Mutating a nanobody against an AlpA family transcriptional regulator

The target is an AlpA family transcriptional regulator from Actinomycetota.

Target sequence: MAPQVELDDLLDAEQVAEVLGLSSRGAVSVYRRRYSDFPAPVLERSSGRCQLWARADVVAWGRSRQR

Starting binder, a nanobody numbered sequentially along its chain: QVQLVESGGGLVQAGGSLRLSCAVSGRTSDIVLLGWFRQAPGKEREFVATILVDNSITLYADSVKGRFTISRDTAKNMVFLQMNSLKIEDTALYYCAVKAEGDSIRPGKVSSYDYWGQGTQVTVSS

Predicted starting complex, target first:
């Protein structure tokens, strides 16, 4: 039985950019390559065009980078 | 092209149960979300439940949590909605929908889904 989450708990790449204050979804890809500790998505297809992240992971990572 | 055919709708008394089925066929390799939506007379189509293609996560509308369960038979390309403790307000035309790969993924948004079935009617009586 698959775990249940809330709709607001999942972010696509555009929403990740908004949470982190980045200019676009393209910047999310740059951050993933640049920072080895950037959170992994909870869903990712081989095309790289379909990605979802947990909000909690993104927020925590963003806080750890402030200062 | 993806084709979706719902079945299992019908008339049921309040407190009862129904299981909806959706047969998914055609070009299915790019599907990333599989879900159920519903539309009652005079209302807009609304989100009910979605399951991610890797079966890792399910999502539900608040109004159905604890009563409805989405599941899949991956080998048979089937999606199910088990509906328990049905209420009169669950009366609606129920649609199966899928989203193919794309940049924007909003599981609860009607506009995110690319392919839709014809719907199956669920009517809950007192």
């Amino acid at each position: 039985m698959a775990p249940q989450v809330e709709l607001d708990d999942l972010l696509d790449a555009e929403q990740v950019a908004e949470v982190l204050g980045l200019s676009s979804r393209g910047a999310v890809s740059v951050y993933r390559r640049r920072y080895s500790d950037f959170p992994a998505p909870v869903l990712e297809r081989s095309s790289g065009r379909c990605q979802l992240w947990a909000r909690a992971d993104v927020v925590a990572w963003g806080r750890s980078r402030q200062r | 092209q993806v084709q979706l055919v719902e079945s299992g709708g019908g008339l049921v008394q309040a407190g009862g149960s129904l299981r909806l089925s959706c047969a998914v066929s055609g070009r299915t390799s790019d599907i990333v979300l599989l879900g159920w939506f519903r539309q009652a007379p005079g209302k807009e189509r609304e989100f009910v439940a979605t399951i991610l293609v890797d079966n890792s996560i399910t999502l539900y509308a608040d109004s159905v949590k604890g009563r409805f369960t989405i599941s899949r038979d991956t080998a048979k390309n089937m999606v199910f909605l088990q509906m328990n403790s049905l209420k009169i307000e669950d009366t609606a035309l129920y649609y199966c929908a899928v989203k193919a790969e794309g940049d924007s993924i909003r599981p609860g948004k009607v506009s995110s889904y690319d392919y839709w079935g014809q719907g199956t009617q669920v009517t809950v009586s007192s």

Every structure and binding outcome here is a computed prediction, not a measurement.

What would you expect if I57P were applied to the starting binder, the first parent?

Result: Expect weaker binding. In the CDR2 loop, the parent's Ile57 rests against target Val5, Leu10 and Val42. The mutant cannot be placed reliably on the target; proline may cover this hydrophobic patch poorly or distort the binder's backbone.

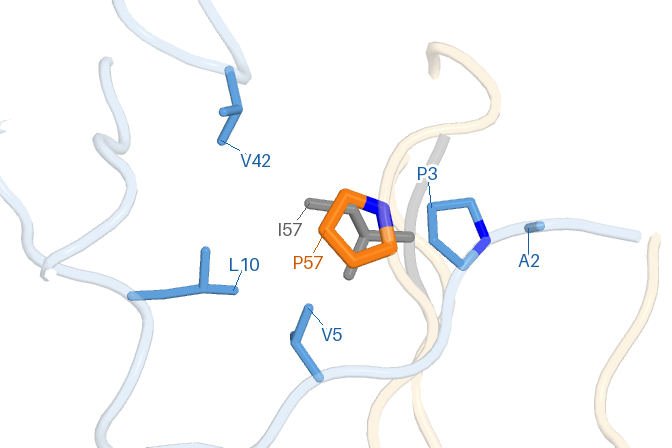
I57P near target Val5, Leu10 and Val42, with the old side chain gray, the new one orange and target residues blue. The close-ups each come from a single predicted structure, whose polar contacts are dashed; some don't hold up in repeat predictions, and the text doesn't count them.

What does S56D+K99R+R106S do to the binder's affinity?

Result: It lowers predicted affinity. Binder Ser56 only grazes the target and Lys99 makes no lasting contact, whereas Arg106 in CDR3 forms salt bridges with target Asp12 and Glu14. Losing those is a plausible cause, but the mutations come together and yield no trustworthy complex.

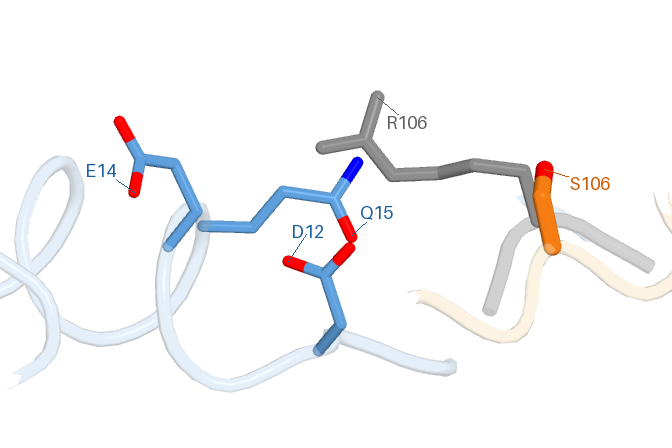
R106S beside target Asp12, Glu14 and Gln15.

Would I57L+E101W+G102D likely compromise the binder's hold?

Result: Yes, severely, by prediction. Leucine reshapes the binder's hydrophobic contact at 57, tryptophan removes the charge that pairs binder Glu101 with target Arg45, and aspartate replaces a flexible CDR3 glycine. The mutant's placement is uncertain, and no single mutation can be blamed.

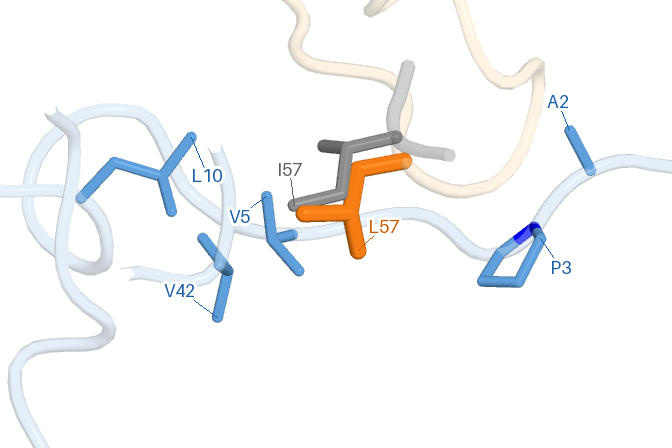
I57L beside target Val5, Leu10 and Val42.

What would you expect from I57Y?

Result: Expect weaker binding. No dependable bound arrangement emerges. Tyrosine's broad, polar-tipped ring may fit poorly where isoleucine meets target Val5, Leu10 and Val42.

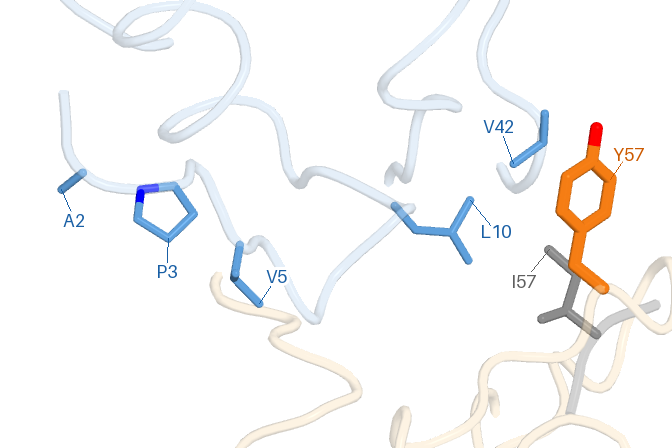
I57Y with target Val5, Leu10 and Val42.

What does I31L+S56G+L59A do to affinity?

Result: It raises predicted affinity, and this mutant becomes the parent. In CDR1, Leu31 makes a backbone hydrogen bond to target Arg45, which isoleucine only brushed. Binder Gly56 stays marginal, while the smaller Ala59 keeps target Val5 and Leu7 but gives up Leu10.

Nearby, binder Asp54 gains a salt bridge to target Arg45, binder Asn55 hydrogen-bonds to the backbone of target Val42, and binder Ile57 trades target Leu10 for Pro3, although CDR3 loses hydrogen bonds. Smaller side chains may let CDR2 settle differently, but the credit belongs to the combination.

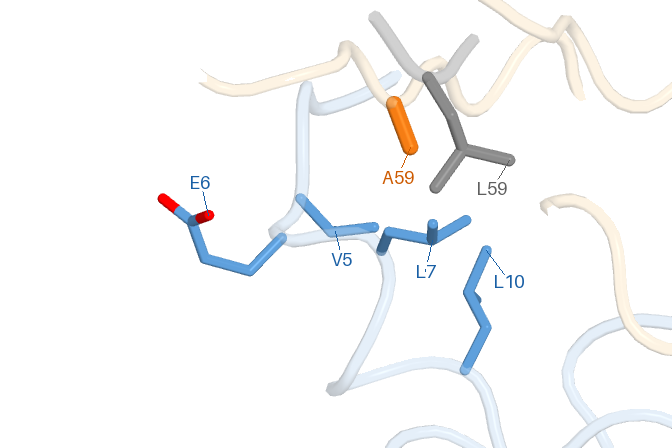
L59A beside target Val5, Leu7 and Leu10.

Would V53M+D54Y+S104D likely compromise the new parent's hold?

Result: Yes, a looser hold is predicted. Binder Tyr54 touches and hydrogen-bonds to target Arg45 but cannot form aspartate's salt bridge. Binder Met53 has no stable contact, and Asp104 loses serine's hydrogen bond to target Arg25. Either polar loss could contribute.

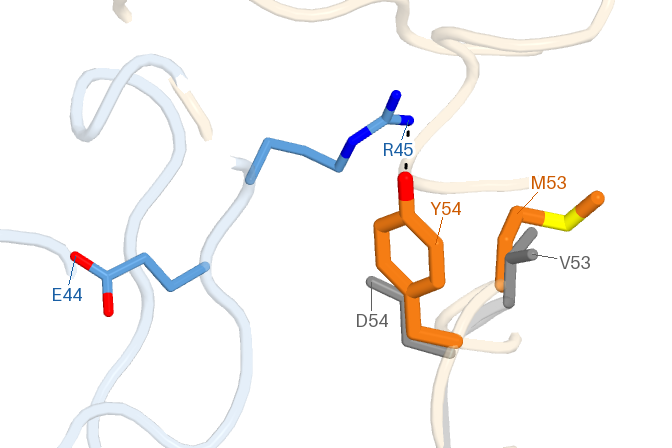
D54Y and V53M near target Glu44 and Arg45.

What would you expect if L31I+T58D+I105M were applied?

Result: Expect much weaker binding. Binder Thr58 pairs backbone to backbone with target Pro3 and Val5; aspartate touches target Gln4 but keeps only the Val5 pairing. Binder Met105 loses target Leu43, while Ile31 retains the bond to target Arg45. Frayed backbone pairing and poorer packing may both matter.

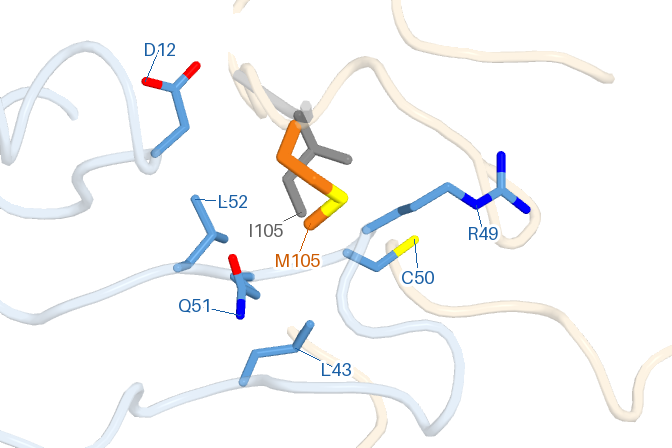
I105M among target Leu43, Cys50 and Leu52.

What does D103E do to affinity?

Result: It raises modelled affinity and is carried forward. Binder Asp103 forms a salt bridge with target Arg49. Glutamate lies against both Arg49 and Arg25 of the target, making a salt bridge and a backbone hydrogen bond with Arg25. Its extra methylene probably brings the same charge within reach of a better partner.

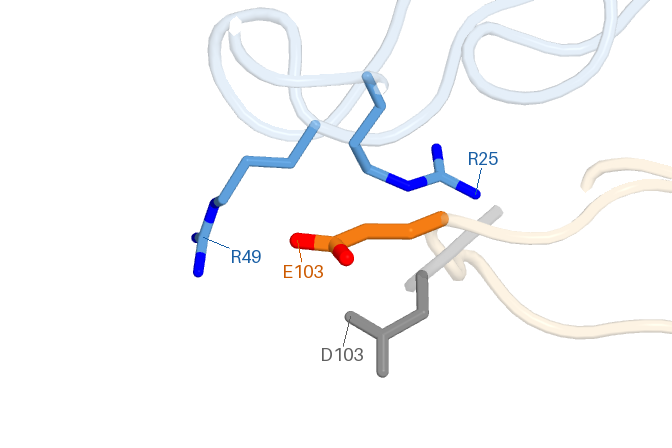
D103E with target Arg25 and Arg49.

Would A100G likely compromise the hold?

Result: Unlikely; the hold is predicted to tighten, and this mutant becomes the parent. Neither alanine nor glycine at this CDR3 position contacts the target consistently, though binder Asp54 now reaches target Leu43. Direct contacts do not explain the gain; added backbone freedom is one possibility.

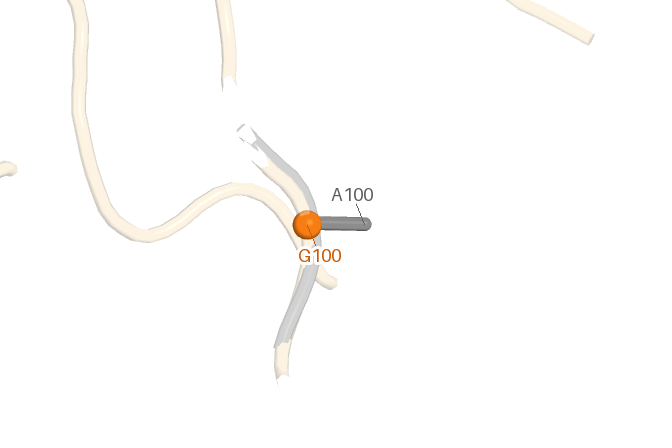
A100G, with no target residue close enough to draw.

What would you expect from L31R?

Result: Expect far weaker binding. Binder residue 31 loses its backbone hydrogen bond to target Arg45, and binder Glu101 loses its packing and salt bridge there too. A new positive charge may disturb the network around this target arginine.

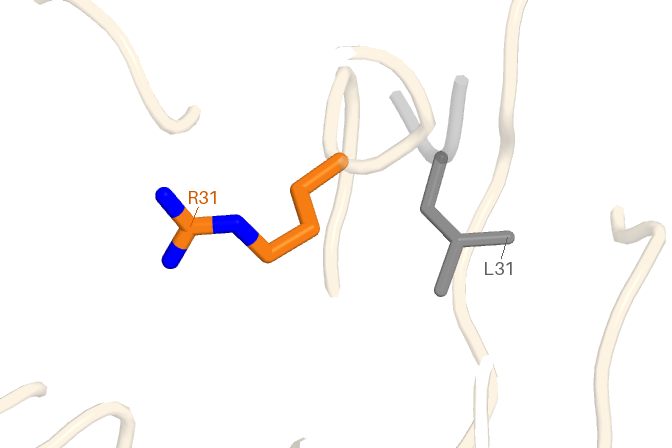
L31R, with no target residue near enough to show.

What does D54Y alone do to affinity?

Result: It lowers predicted affinity sharply. Binder Asp54 lies against target Leu43 and pairs with the charge of target Arg45, whereas tyrosine holds no lasting contact. Binder Leu31 also loses its bond to that arginine, suggesting that the small acid supports neighboring contacts.

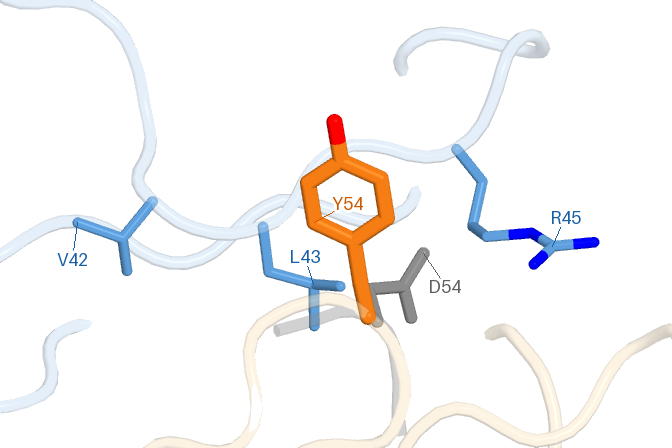
D54Y near target Val42, Leu43 and Arg45.

Would R106Y likely compromise the hold?

Result: Yes, the computed hold weakens. Tyrosine keeps the contact with target Gln15 but loses arginine's packing and salt bridge with target Asp12. As with the earlier serine, a neutral side chain seems a poor match for this acidic patch.

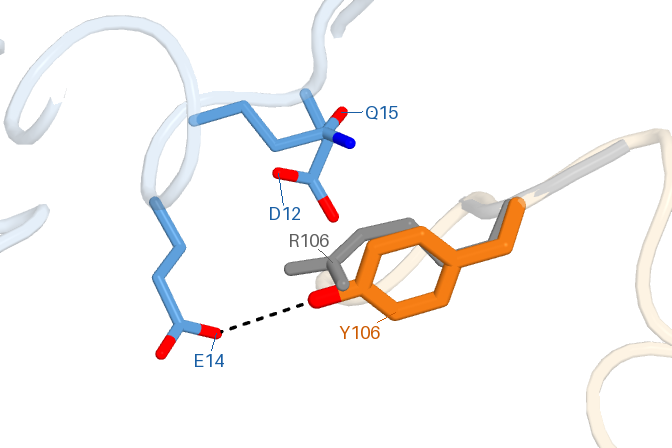
R106Y beside target Asp12, Glu14 and Gln15.

What would you expect if D30E were applied?

Result: Expect roughly unchanged binding, so the parent stays. Either acid at this CDR1 position only skims target Arg45, and the extra length adds no contact.

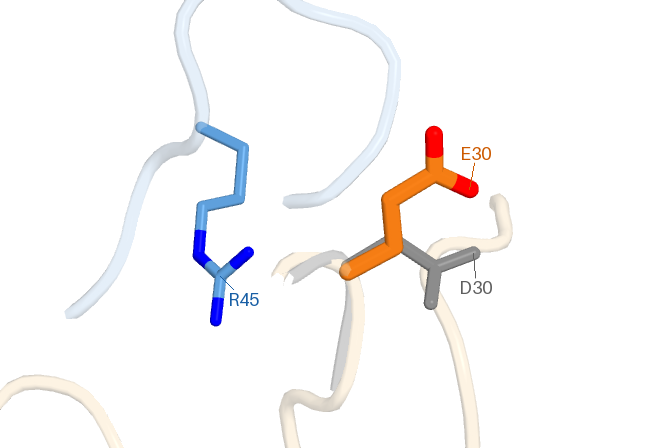
D30E near target Arg45.

What does D54E do to affinity?

Result: It lowers predicted affinity. Glutamate preserves the salt bridge with target Arg45 but loses aspartate's close fit against that residue and target Leu43. Length apparently matters here as well as charge.

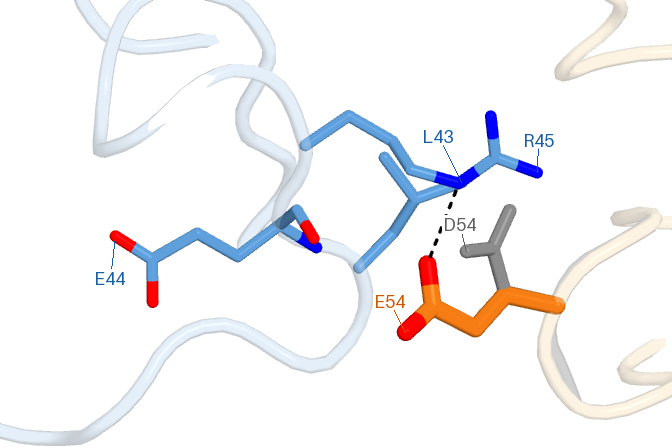
D54E with target Leu43, Glu44 and Arg45.

Would G102D by itself likely compromise the hold?

Result: Yes, a large loss is predicted. Both residues make only glancing contact, but binder Glu101 loses target Cys50, binder Asp54 loses target Leu43, and the Leu52 residues of the two chains separate. Glycine may allow a CDR3 shape that aspartate cannot easily adopt.

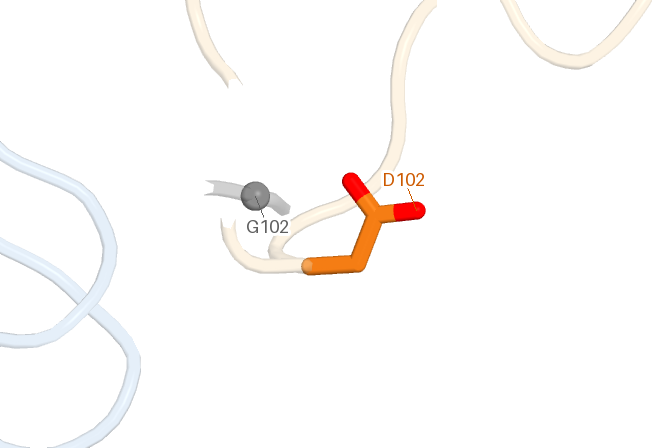
G102D, with no target residue within drawing distance.

What would you expect from L52M?

Result: Expect much weaker binding. Methionine keeps leucine's contacts with target Leu43 and Leu52 and adds target Leu10. However, binder Asp54 loses target Leu43 and binder Ile57 loses target Val42. The longer side chain may displace its neighbors, though the contacts hardly explain so large a drop.

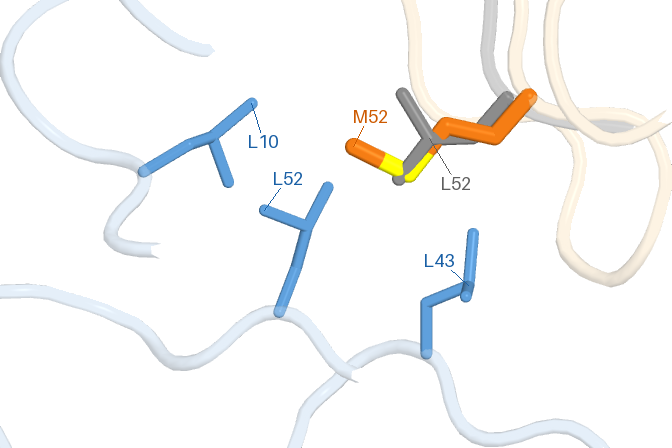
Binder mutation L52M among target Leu10, Leu43 and Leu52.

What does I105F do to affinity?

Result: It greatly lowers modelled affinity. Phenylalanine keeps target Cys50 and Leu52 and reaches Leu43, but loses target Gln51 and the backbone hydrogen bond to target Asp12. Binder Glu103 and Arg106 also lose packing, suggesting that the bulky ring shifts CDR3.

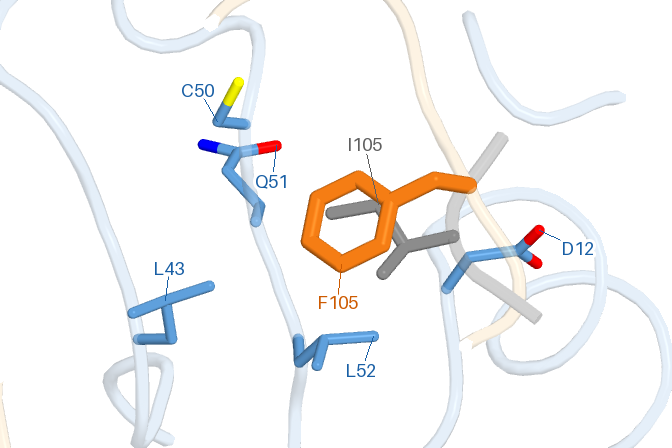
I105F beside target Asp12, Leu43, Cys50, Gln51 and Leu52.

Would I57K likely compromise the hold?

Result: Yes, the predicted hold is far weaker. Binder Ile57 sits against target Pro3, Val5 and Val42, of which lysine keeps only Val5. Binder Asn55 also loses its bond to the target backbone. A long, charged side chain probably suits this nonpolar patch poorly.

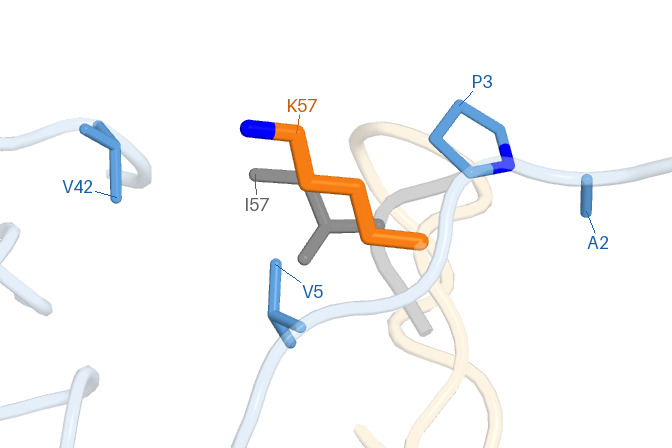
I57K near target Pro3, Val5 and Val42.

What would you expect if I57F were applied?

Result: Expect far weaker binding. Phenylalanine retains target Pro3 and Val5 but loses Val42. Taken with the other mutations at 57, this suggests that the site favors isoleucine's shape as well as its hydrophobicity.

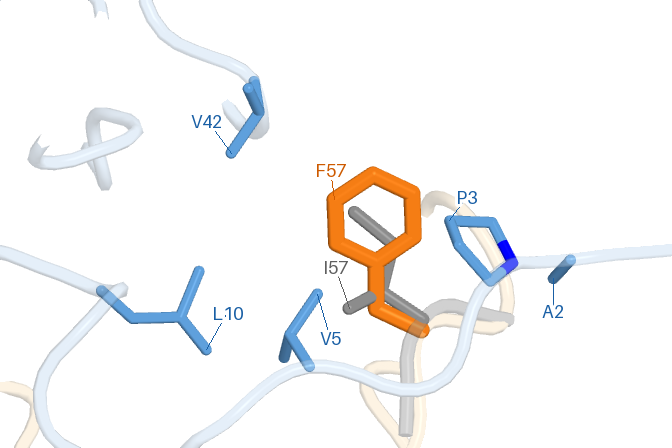
I57F with target Pro3, Val5, Leu10 and Val42.

The best design carries I31L+S56G+L59A+A100G+D103E. It is predicted to bind far better than the starting binder, and its interface is modelled with confidence.

Final sequence: QVQLVESGGGLVQAGGSLRLSCAVSGRTSDLVLLGWFRQAPGKEREFVATILVDNGITAYADSVKGRFTISRDTAKNMVFLQMNSLKIEDTALYYCAVKGEGESIRPGKVSSYDYWGQGTQVTVSS

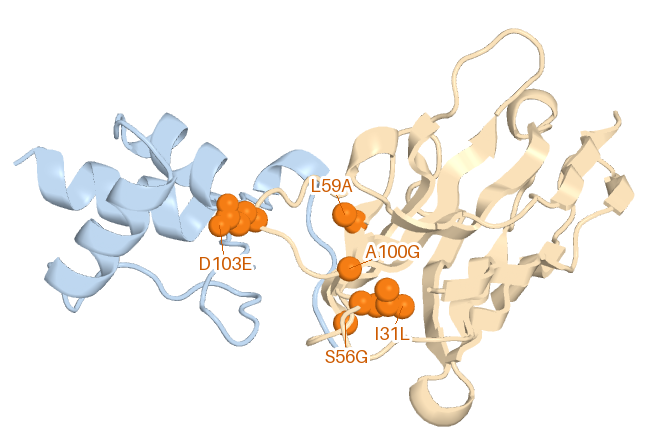
The final complex, with the target pale blue, the binder pale orange and side chains that differ from the start as orange spheres.

The predictions favor a binder that meets this target's hydrophobic surface with branched aliphatic side chains: Ile57 against target Pro3, Val5 and Val42, Leu52 against target Leu43 and Leu52, and Ile105 against target Cys50, Gln51 and Leu52. Alongside these, binder Thr58 pairs with the backbone of the target's N-terminal stretch.

They also favor complementary charges of suitable length. Binder Asp54 and Glu101 hold target Arg45, helped by the backbone of binder Leu31. Binder Glu103 reaches target Arg25, and binder Arg106 pairs with target Asp12. The shorter acid is preferred at binder position 54 and the longer at 103, while either serves at 30. Glycine is favored at 100 and 102 despite making little contact; Leu31, Gly56 and Ala59 are supported only as a set.

By these predictions, the binder mutations to avoid are aromatic rings at 54, 57, 105 or 106, positive charge at 31 or 57, proline at 57, methionine at 52 and aspartate at 102.